Mutating a minibinder against the UPF0310 protein Fsol_00311

The target was the UPF0310 protein Fsol_00311 from Pseudomonadota.

Target sequence: MPKFWIGVASKEHVENGVKLGICQFCHGKLAPAKRPKLGDFIIYYSSKVKMHESKVYQKFTAIGIITDDMPYKFDMGGEFQPYRRNVKYFEGKHTDIKPLINSLSFIKNKDAWGAVFRYGFLEIDRESFEIIAKEMLDESFIQNLAI

Starting minibinder sequence: MILEENEKYVVKLDEDENGNKYYDLFDRGDEFPAGVAYVSYNDKADIVGKEMPIEKAEFALKVVEKLSSKKAKLAAEALRKFIEEKKAEQ

Structure prediction before any mutation:
């Protein structure tokens, strides 16, 4: 049975990852990168457009499926050597979180709904994933995922 | 703001515009916390990052339980409950 994961990154970082067909969690940490298995689903949440900007975005910005078995270290030619996973990203629209907050069971305290995203990486339930996916993806595409 | 740090960990206090308080536990050098004890403006407390190892939660508790505010006391109680639950799973 596949598991469902949320990663947190700026819209800009997510868009770069989508172009490359990769993901990183918590700025390239190994421990979170080891948790998703081949065939698990990932959604990105982006609170901001760019890192270090004050302008709020607060949207789900990417959705895809993990296509490898293990994380790999990417050598940037210096100290920063992030761990990555390969992802097949689906075409989806960016989706506001605010209309969904009350429906997402992994958000237990809606008065502090942003708290779960501070961790930068979390597992979510299938029902919450399906709610988000229905807003991000075309209905016909969802039926073809067989989830 | 940094509440306390050592060679392994940092505990930070943060607050959002709605008055929710976050007691974030970081591995030193990380930008994302390994776990968060938060207290909403209306005094509901919980833990995020429930895969956080007991030893990290114990450090966070040691830091937070020294604080005297109502929200810090609620955060400390949430950490104690989390640690008790984690130990029961062993």
């Amino acid at each position: 049975m596949p598991k469902f994961w949320i990663g947190v990154a700026s819209k800009e970082h997510v868009e770069n990852g989508v172009k490359l067909g990769i993901c990183q969690f918590c700025h390239g940490k190994l421990a979170p990168a080891k948790r998703p298995k081949l065939g698990d689903f990932i959604i990105y949440y982006s609170s901001k457009v760019k890192m270090h900007e004050s302008k709020v975005y607060q949207k789900f910005t990417a959705i895809g499926i993990i296509t490898d078995d293990m994380p790999y270290k990417f050598d940037m030619g210096g100290e920063f050597q992030p761990y990555r996973r390969n992802v097949k990203y689906f075409e989806g629209k960016h989706t506001d979180i605010k209309p969904l907050i009350n429906s997402l069971s992994f958000i237990k305290n809606k008065d502090a709904w942003g708290a779960v995203f501070r961790y930068g990486f979390l597992e979510i339930d299938r029902e919450s994933f399906e709610i988000i996916a229905k807003e991000m993806l075309d209905e016909s595409f969802i039926q073809n995922l067989a989830i | 703001m940094i509440l306390e740090e050592n060679e392994k960990y940092v505990v930070k206090l943060d607050e959002d515009e709605n008055g929710n308080k976050y007691y974030d536990l970081f591995d030193r050098g990380d930008e994302f916390p390994a776990g968060v004890a938060y207290v909403s403006y209306n005094d509901k407390a919980d833990i995020v990052g429930k895969e956080m190892p007991i030893e990290k939660a114990e450090f966070a508790l040691k830091v937070v339980e020294k604080l005297s505010s109502k929200k810090a006391k609620l955060a400390a109680e949430a950490l104690r409950k989390f640690i008790e639950e984690k130990k029961a799973e062993q």

Nothing here was measured at the bench: both the structures and the effects on binding were computed predictions.

1. The starting design served as the first template and received Glu4Tyr in its first strand, where the glutamate had no steady contact with the target. Predicted binding remained comparable, and the mutation was not kept. The tyrosine made no lasting contact either, so the position probably lay too far from the interface to matter.

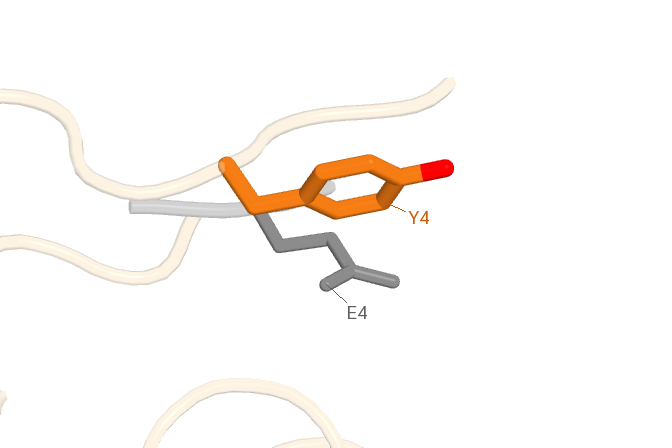
Glu4Tyr, with the old side chain in gray and the new one in orange; target residues, blue in the close-ups, are too distant to appear here. Dashes in these pictures mark polar contacts in a single prediction; some don't hold up in repeat predictions, and the text doesn't count them.

2. Val36Ile/Tyr41Lys changed a fourth-strand valine that rested against target Arg118 and a loop tyrosine that lay against target Asp111. The modelled complex was more stable, and this variant became the template. Both new residues kept those partners. Binder Val48 and Glu51 gained contact with target Tyr119, the latter with a hydrogen bond, while some packing on target Val8 and Arg35 was lost. A larger branched side chain may have filled the interface better, and lysine may have suited the acidic aspartate, but this variant alone could not separate the two.

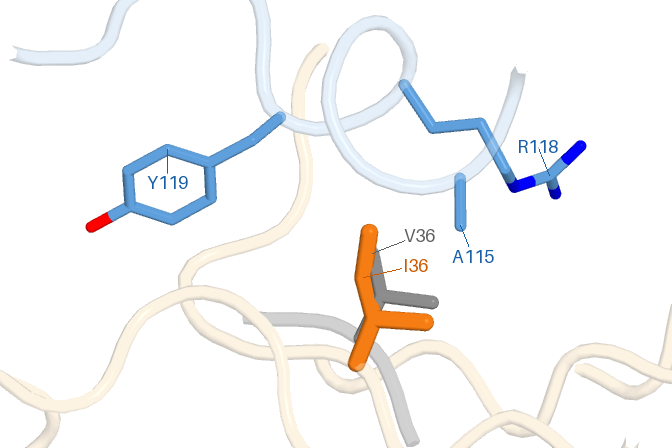
Val36Ile, shown with target Ala115, Arg118 and Tyr119.

3. Phe32Met replaced a loop phenylalanine that sat against target Cys26 and Gly120. The mutation pushed predicted binding downward and was dropped. Methionine touched target Cys26 and His27 but not Gly120, and binder Glu51 stopped leaning on target Tyr119. A flexible chain probably covered this surface less well than a flat ring, which can lie close against a glycine backbone.

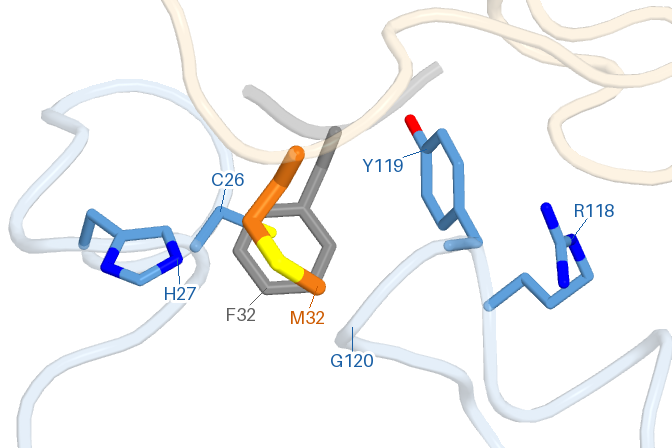
Phe32Met among target Cys26, His27, Arg118, Tyr119 and Gly120.

4. Gly49Tyr put a large side chain on a loop glycine that only grazed target Tyr119. Computed binding came out far weaker than for the template, which was retained. The new ring lay against target Tyr119, and binder Tyr38 gained a hydrogen bond to target Asn109. However, binder Glu51 lost its salt bridge to target Arg35 and its hold on Tyr119. The added bulk seems to have displaced interactions worth more than those it created.

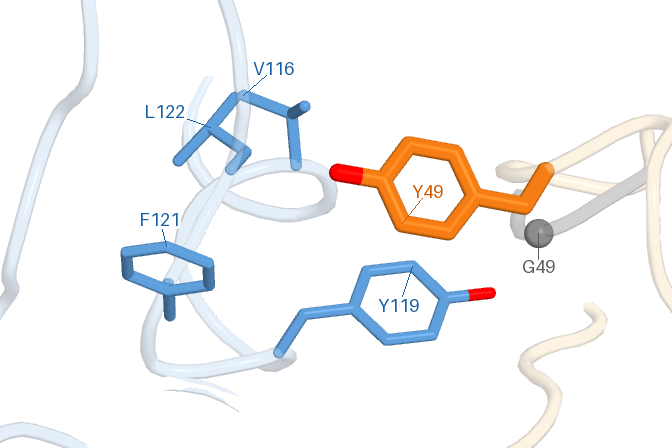
Gly49Tyr, with the old binder laid onto the new pose, beside target Val116, Tyr119, Phe121 and Leu122.

5. Lys44Glu reversed the charge of a fifth-strand residue that had only brushed target Asn109. Predicted binding improved, and the mutation was carried forward. The glutamate formed a hydrogen bond to Asn109, although it also sat near the like charge of target Asp111. That bond may have contributed, but so may the change of charge itself, since this target loop also carries Lys108.

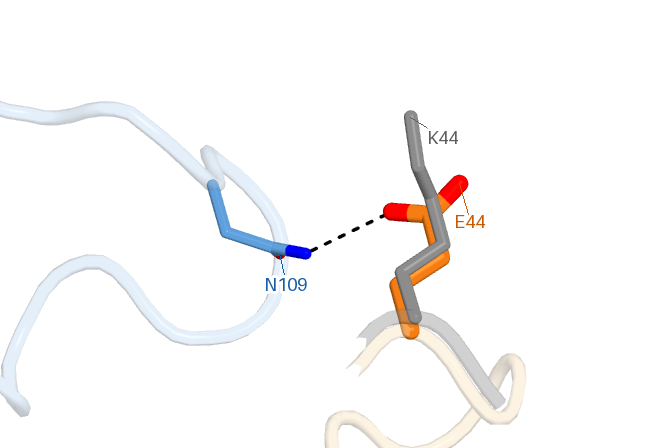
Lys44Glu next to target Asn109.

6. Asp30Glu/Phe32Asp altered two loop residues. In the current template, the aspartate formed a salt bridge with target Lys29, and the phenylalanine covered target Cys26, His27, Tyr119 and Gly120. The complex was predicted to be less stable, so neither mutation was kept. Binder Glu30 preserved the salt bridge, whereas Asp32 offered only a hydrogen bond to target His27. Loss of the ring's packing was the likelier cause, although the mutations were not tested separately.

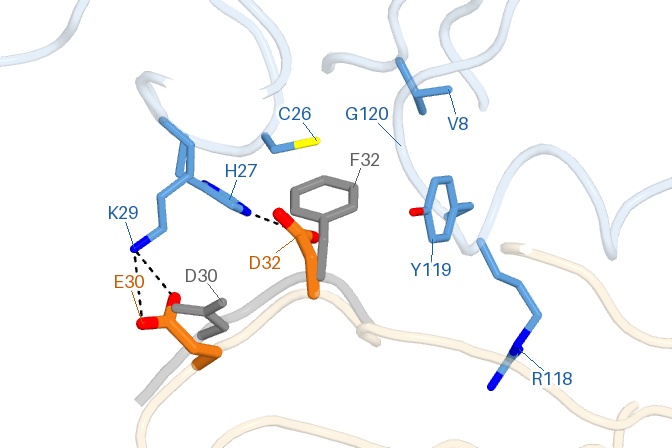
Asp30Glu/Phe32Asp, with target residues including Cys26, His27, Lys29, Tyr119 and Gly120.

7. Glu51Met changed a loop glutamate that paired with target Arg35 and both hydrogen-bonded to and rested on target Tyr119. This moved computed binding downward, and the glutamate stayed. Methionine found no steady partner. Although similar in length, it lacks the carboxylate, which was apparently what held this side chain against the target.

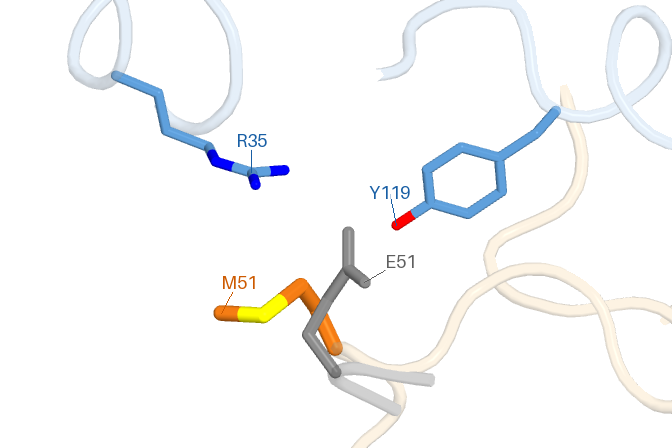
Glu51Met, shown with target Arg35 and Tyr119.

8. Lys41Glu/Asn42His changed adjacent loop residues that both met target Asp111, the lysine by packing and the asparagine through a hydrogen bond. Modelled binding came out much weaker than for the template, and the pair was discarded. Binder His42 still made the hydrogen bond, but Glu41 placed a negative charge beside the aspartate. Repulsion was a plausible explanation, though a cost from the bulkier histidine could not be excluded.

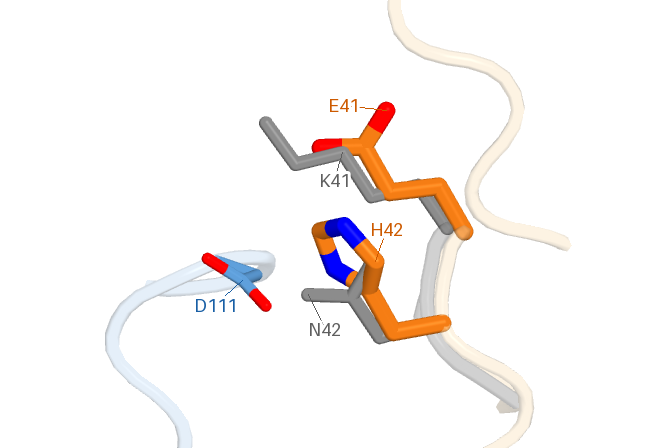
Lys41Glu/Asn42His beside target Asp111.

9. Tyr38Leu/Val48Leu involved the binder's fourth and fifth strands. The tyrosine lay across target Asn109, Ala112 and Ala115, and the valine met the helical target residues Ala115, Val116 and Tyr119. Predicted binding deteriorated sharply, and the template was unchanged. Binder Leu38 reached only Ala112 and Leu48 only Ala115, while the hydrogen bonds from binder Glu44 to target Asn109 and from binder Glu51 to target Tyr119 disappeared. This patch probably depended on shape as well as hydrophobicity, but the loss could not be assigned to either leucine alone.

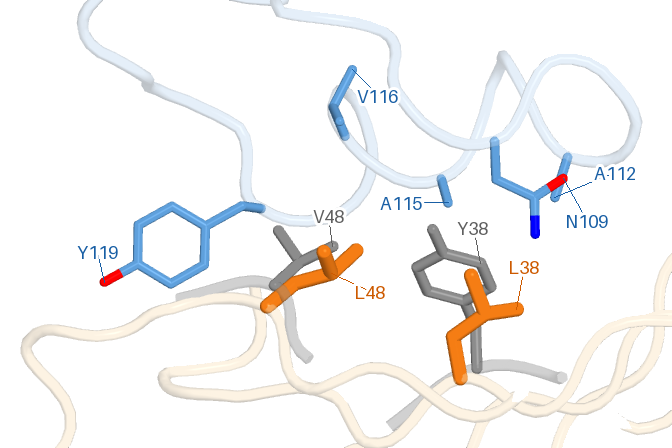
Tyr38Leu/Val48Leu with target Asn109, Ala112, Ala115, Val116 and Tyr119.

10. Glu44Tyr replaced the fifth-strand glutamate that hydrogen-bonded to target Asn109 near target Asp111. Following this mutation, the computed complex was less stable, and glutamate was retained. Tyrosine leaned on Asn109 without the hydrogen bond, and binder Val48 lost touch with target Val116. A bulky neutral ring seemed a poor substitute for an acidic group at this polar site.

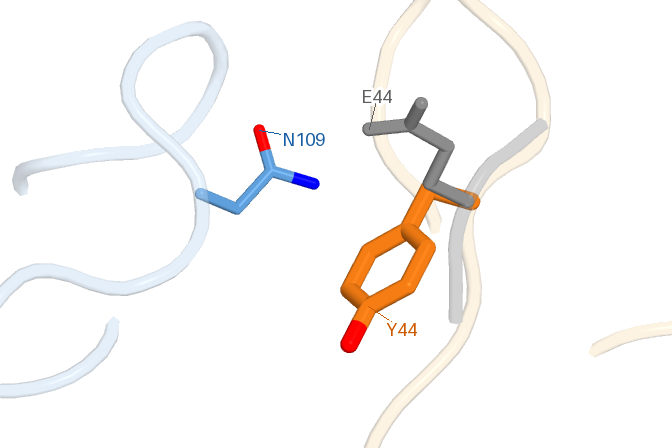
Glu44Tyr next to target Asn109.

11. Phe32Ile put a branched aliphatic residue in place of the loop ring that covered target Cys26, His27, Tyr119 and Gly120. It lowered predicted binding and was not adopted. Isoleucine kept these partners except Gly120, but its neighbors suffered: binder Glu31 let go of target His27, and binder Pro33 of target Arg118. As with methionine, hydrophobicity did not appear to make up for the aromatic shape, which may also have helped position the loop.

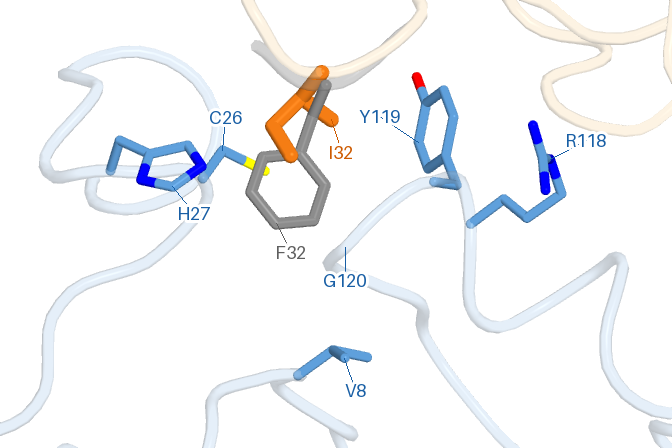
Phe32Ile among target Val8, Cys26, His27, Arg118, Tyr119 and Gly120.

12. Asp24Glu lengthened a third-strand residue that formed a salt bridge with target Arg118. Predicted binding came out stronger than for the template, and this variant took its place. The glutamate made the same salt bridge, so no new contact explained the gain. Its extra methylene may have let the carboxylate meet the arginine at a more comfortable distance or angle.

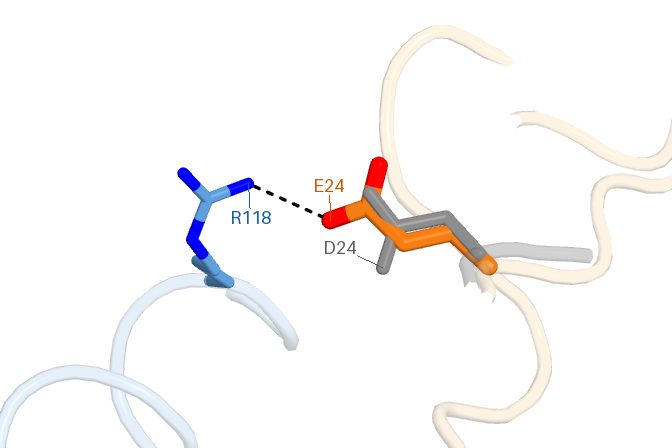
Asp24Glu, shown with target Arg118.

13. Asn42Thr exchanged the loop asparagine that hydrogen-bonded to target Asp111. Modelled binding remained comparable, and the template kept its asparagine. Threonine bonded to the same aspartate, suggesting that a hydroxyl could serve about as well as an amide here.

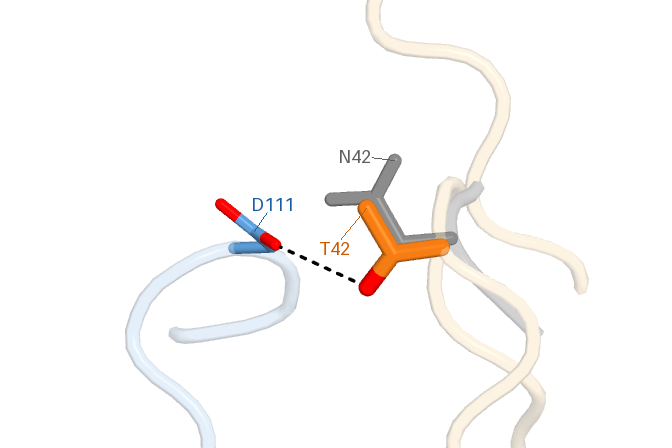
Asn42Thr beside target Asp111.

14. Ile36Val restored the original fourth-strand residue at a position where isoleucine now pressed against target Arg118 and Tyr119. The predicted complex was less stable, so isoleucine stayed. Valine scarcely reached Arg118 and no longer met Tyr119, and binder Glu51 also lost its packing on that tyrosine. This reversal isolated one half of variant 2 and indicated that isoleucine's extra carbon was useful in itself, probably by filling space against the target helix.

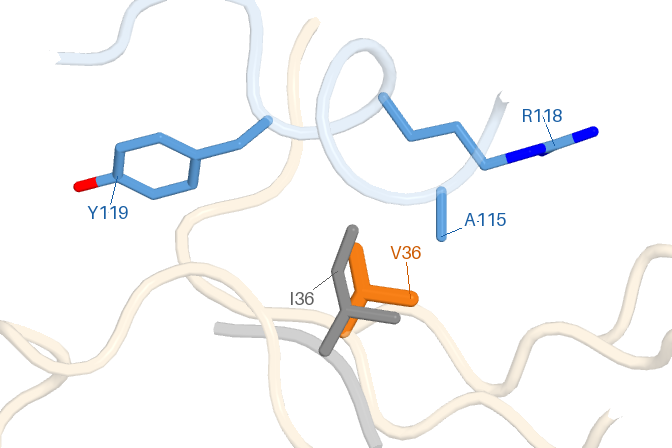
Ile36Val with target Ala115, Arg118 and Tyr119.

15. Ser40Tyr enlarged a fourth-strand serine that was in light contact with target Asn109, Asp111 and Ala112. It drove computed binding steeply downward and was rejected. The new tyrosine settled on Asn109 and Ala112, and binder Asn18 gained a hydrogen bond to the backbone of target Asp111. Meanwhile, binder Tyr38 lost both Asn109 and Ala112, and binder Lys41 came away from Asp111. The ring appeared to compete for a surface that its neighbors already occupied.

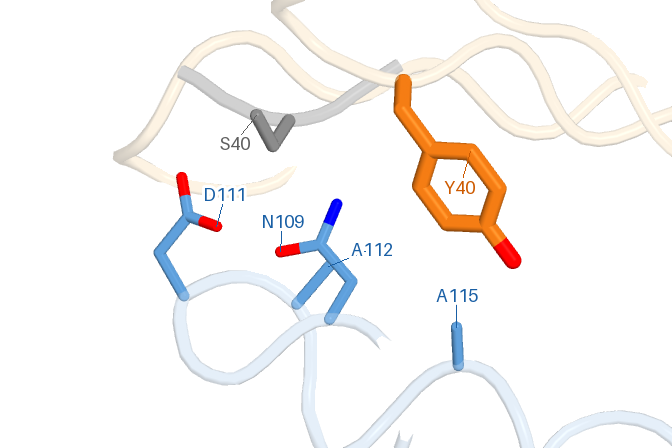
Ser40Tyr among target Asn109, Asp111, Ala112 and Ala115.

16. Glu4Tyr was applied again, now to the current template, in which the first-strand glutamate still had no regular target partner. Predicted binding came out about equal, and the mutation was left out. Tyrosine again formed no stable contact, consistent with a position outside the binding surface.

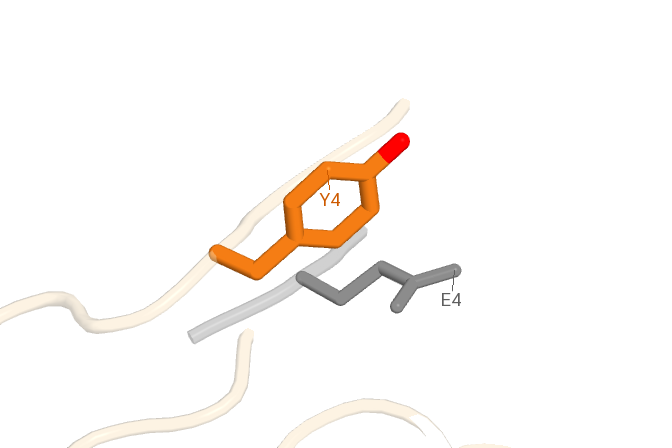
Glu4Tyr, with no target residue near enough to be drawn.

17. Ile36Val/Asn42Thr combined two earlier mutations, replacing the isoleucine that met target Arg118 and Tyr119 and the asparagine bonded to target Asp111. Binding deteriorated in the prediction, and the template stood. Threonine preserved the bond, but valine only skimmed Arg118, and binder Glu51 lost both its hydrogen bond and its packing with Tyr119. Given variants 13 and 14, the shorter side chain at position 36 was the probable cause.

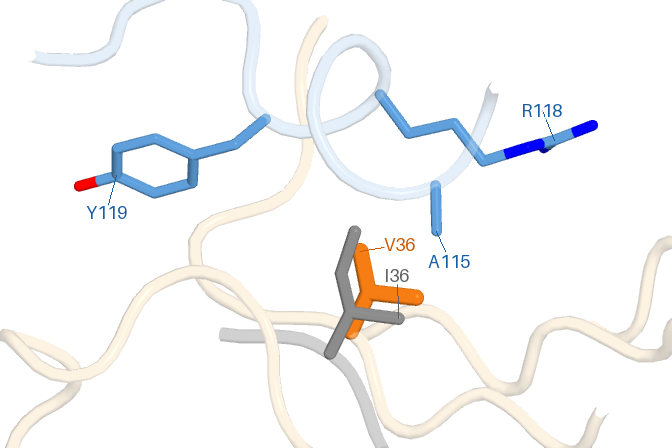
Ile36Val from this pair, shown with target Ala115, Arg118 and Tyr119.

18. Glu44Asp shortened the fifth-strand acid that hydrogen-bonded to target Asn109 and lay near target Asp111. The modelled complex was about equally stable, and glutamate remained in the template. Aspartate stayed close to Asp111 but lacked the hydrogen bond. Since lysine and tyrosine had both fared worse than glutamate, negative charge seemed to matter more here than that bond, although no salt bridge was seen to explain the preference.

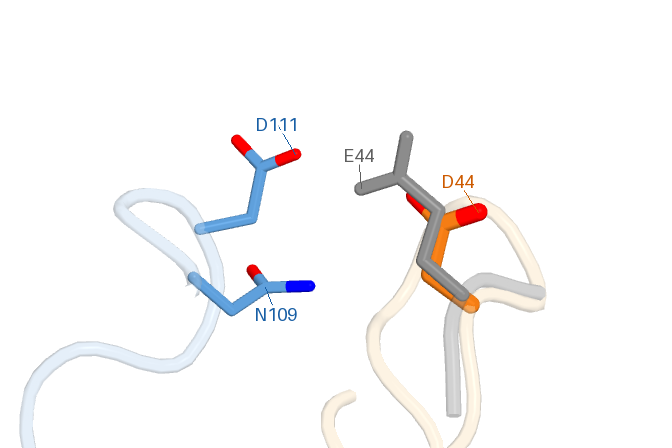
Glu44Asp beside target Asn109 and Asp111.

19. Gly35Lys added a long, charged side chain to a fourth-strand glycine that made glancing contact with target Tyr119. Predicted binding fell drastically, and the mutation was discarded. The binder could no longer be placed reliably on the target, so there were no new contacts to interpret. There may have been no room for lysine, or its charge may have been unwelcome near the target's arginines.

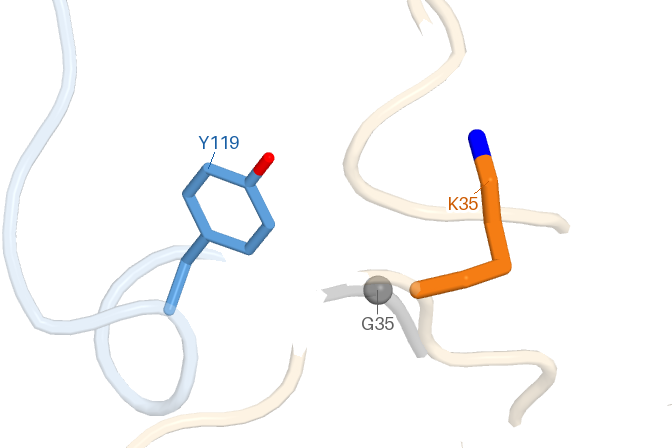
Gly35Lys next to target Tyr119.

The best design overall was variant 12, which carried Asp24Glu/Val36Ile/Tyr41Lys/Lys44Glu. It was predicted to bind far better than the starting design, and its interface was modelled with confidence.

Final minibinder sequence: MILEENEKYVVKLDEDENGNKYYELFDRGDEFPAGIAYVSKNDEADIVGKEMPIEKAEFALKVVEKLSSKKAKLAAEALRKFIEEKKAEQ

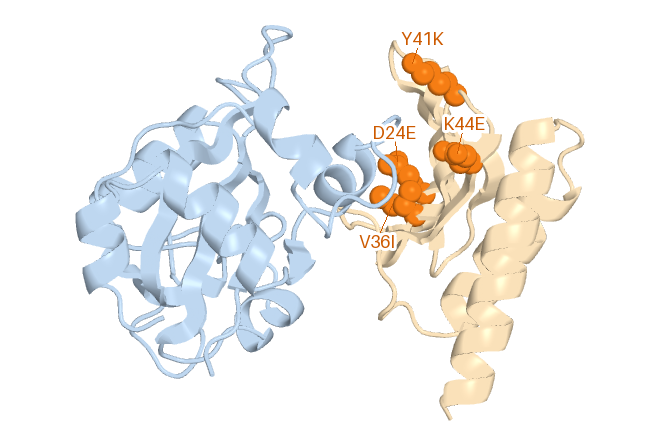
The whole final complex, with the target in pale blue, the binder in pale orange and the side chains that differ from the start as orange spheres.

The predictions favored a binder that fitted closely around target Arg118 and Tyr119. Binder Asp14 and Glu24 paired with the arginine, with glutamate preferred over aspartate at 24, while Tyr22, Pro33 and Ile36 packed against it, with isoleucine preferred over valine at 36. Binder position 51 called for an acid linking target Arg35 and Tyr119, and position 32 for an aromatic ring over target Cys26 and Gly120. Binder Tyr38 and Val48 together suited the surface around target Ala115 much better than a pair of leucines.

Along the target loop bearing Asn109 and Asp111, the predictions favored an acid of either length at binder position 44 and accepted asparagine or threonine as a hydrogen-bonding residue at 42. Lysine at 41 was compatible with the target aspartate, though its contribution was never isolated. The changes to avoid were large side chains at binder Gly35, Ser40 and Gly49, loss of the ring at 32 or the carboxylate at 51, and probably a negative charge at 41.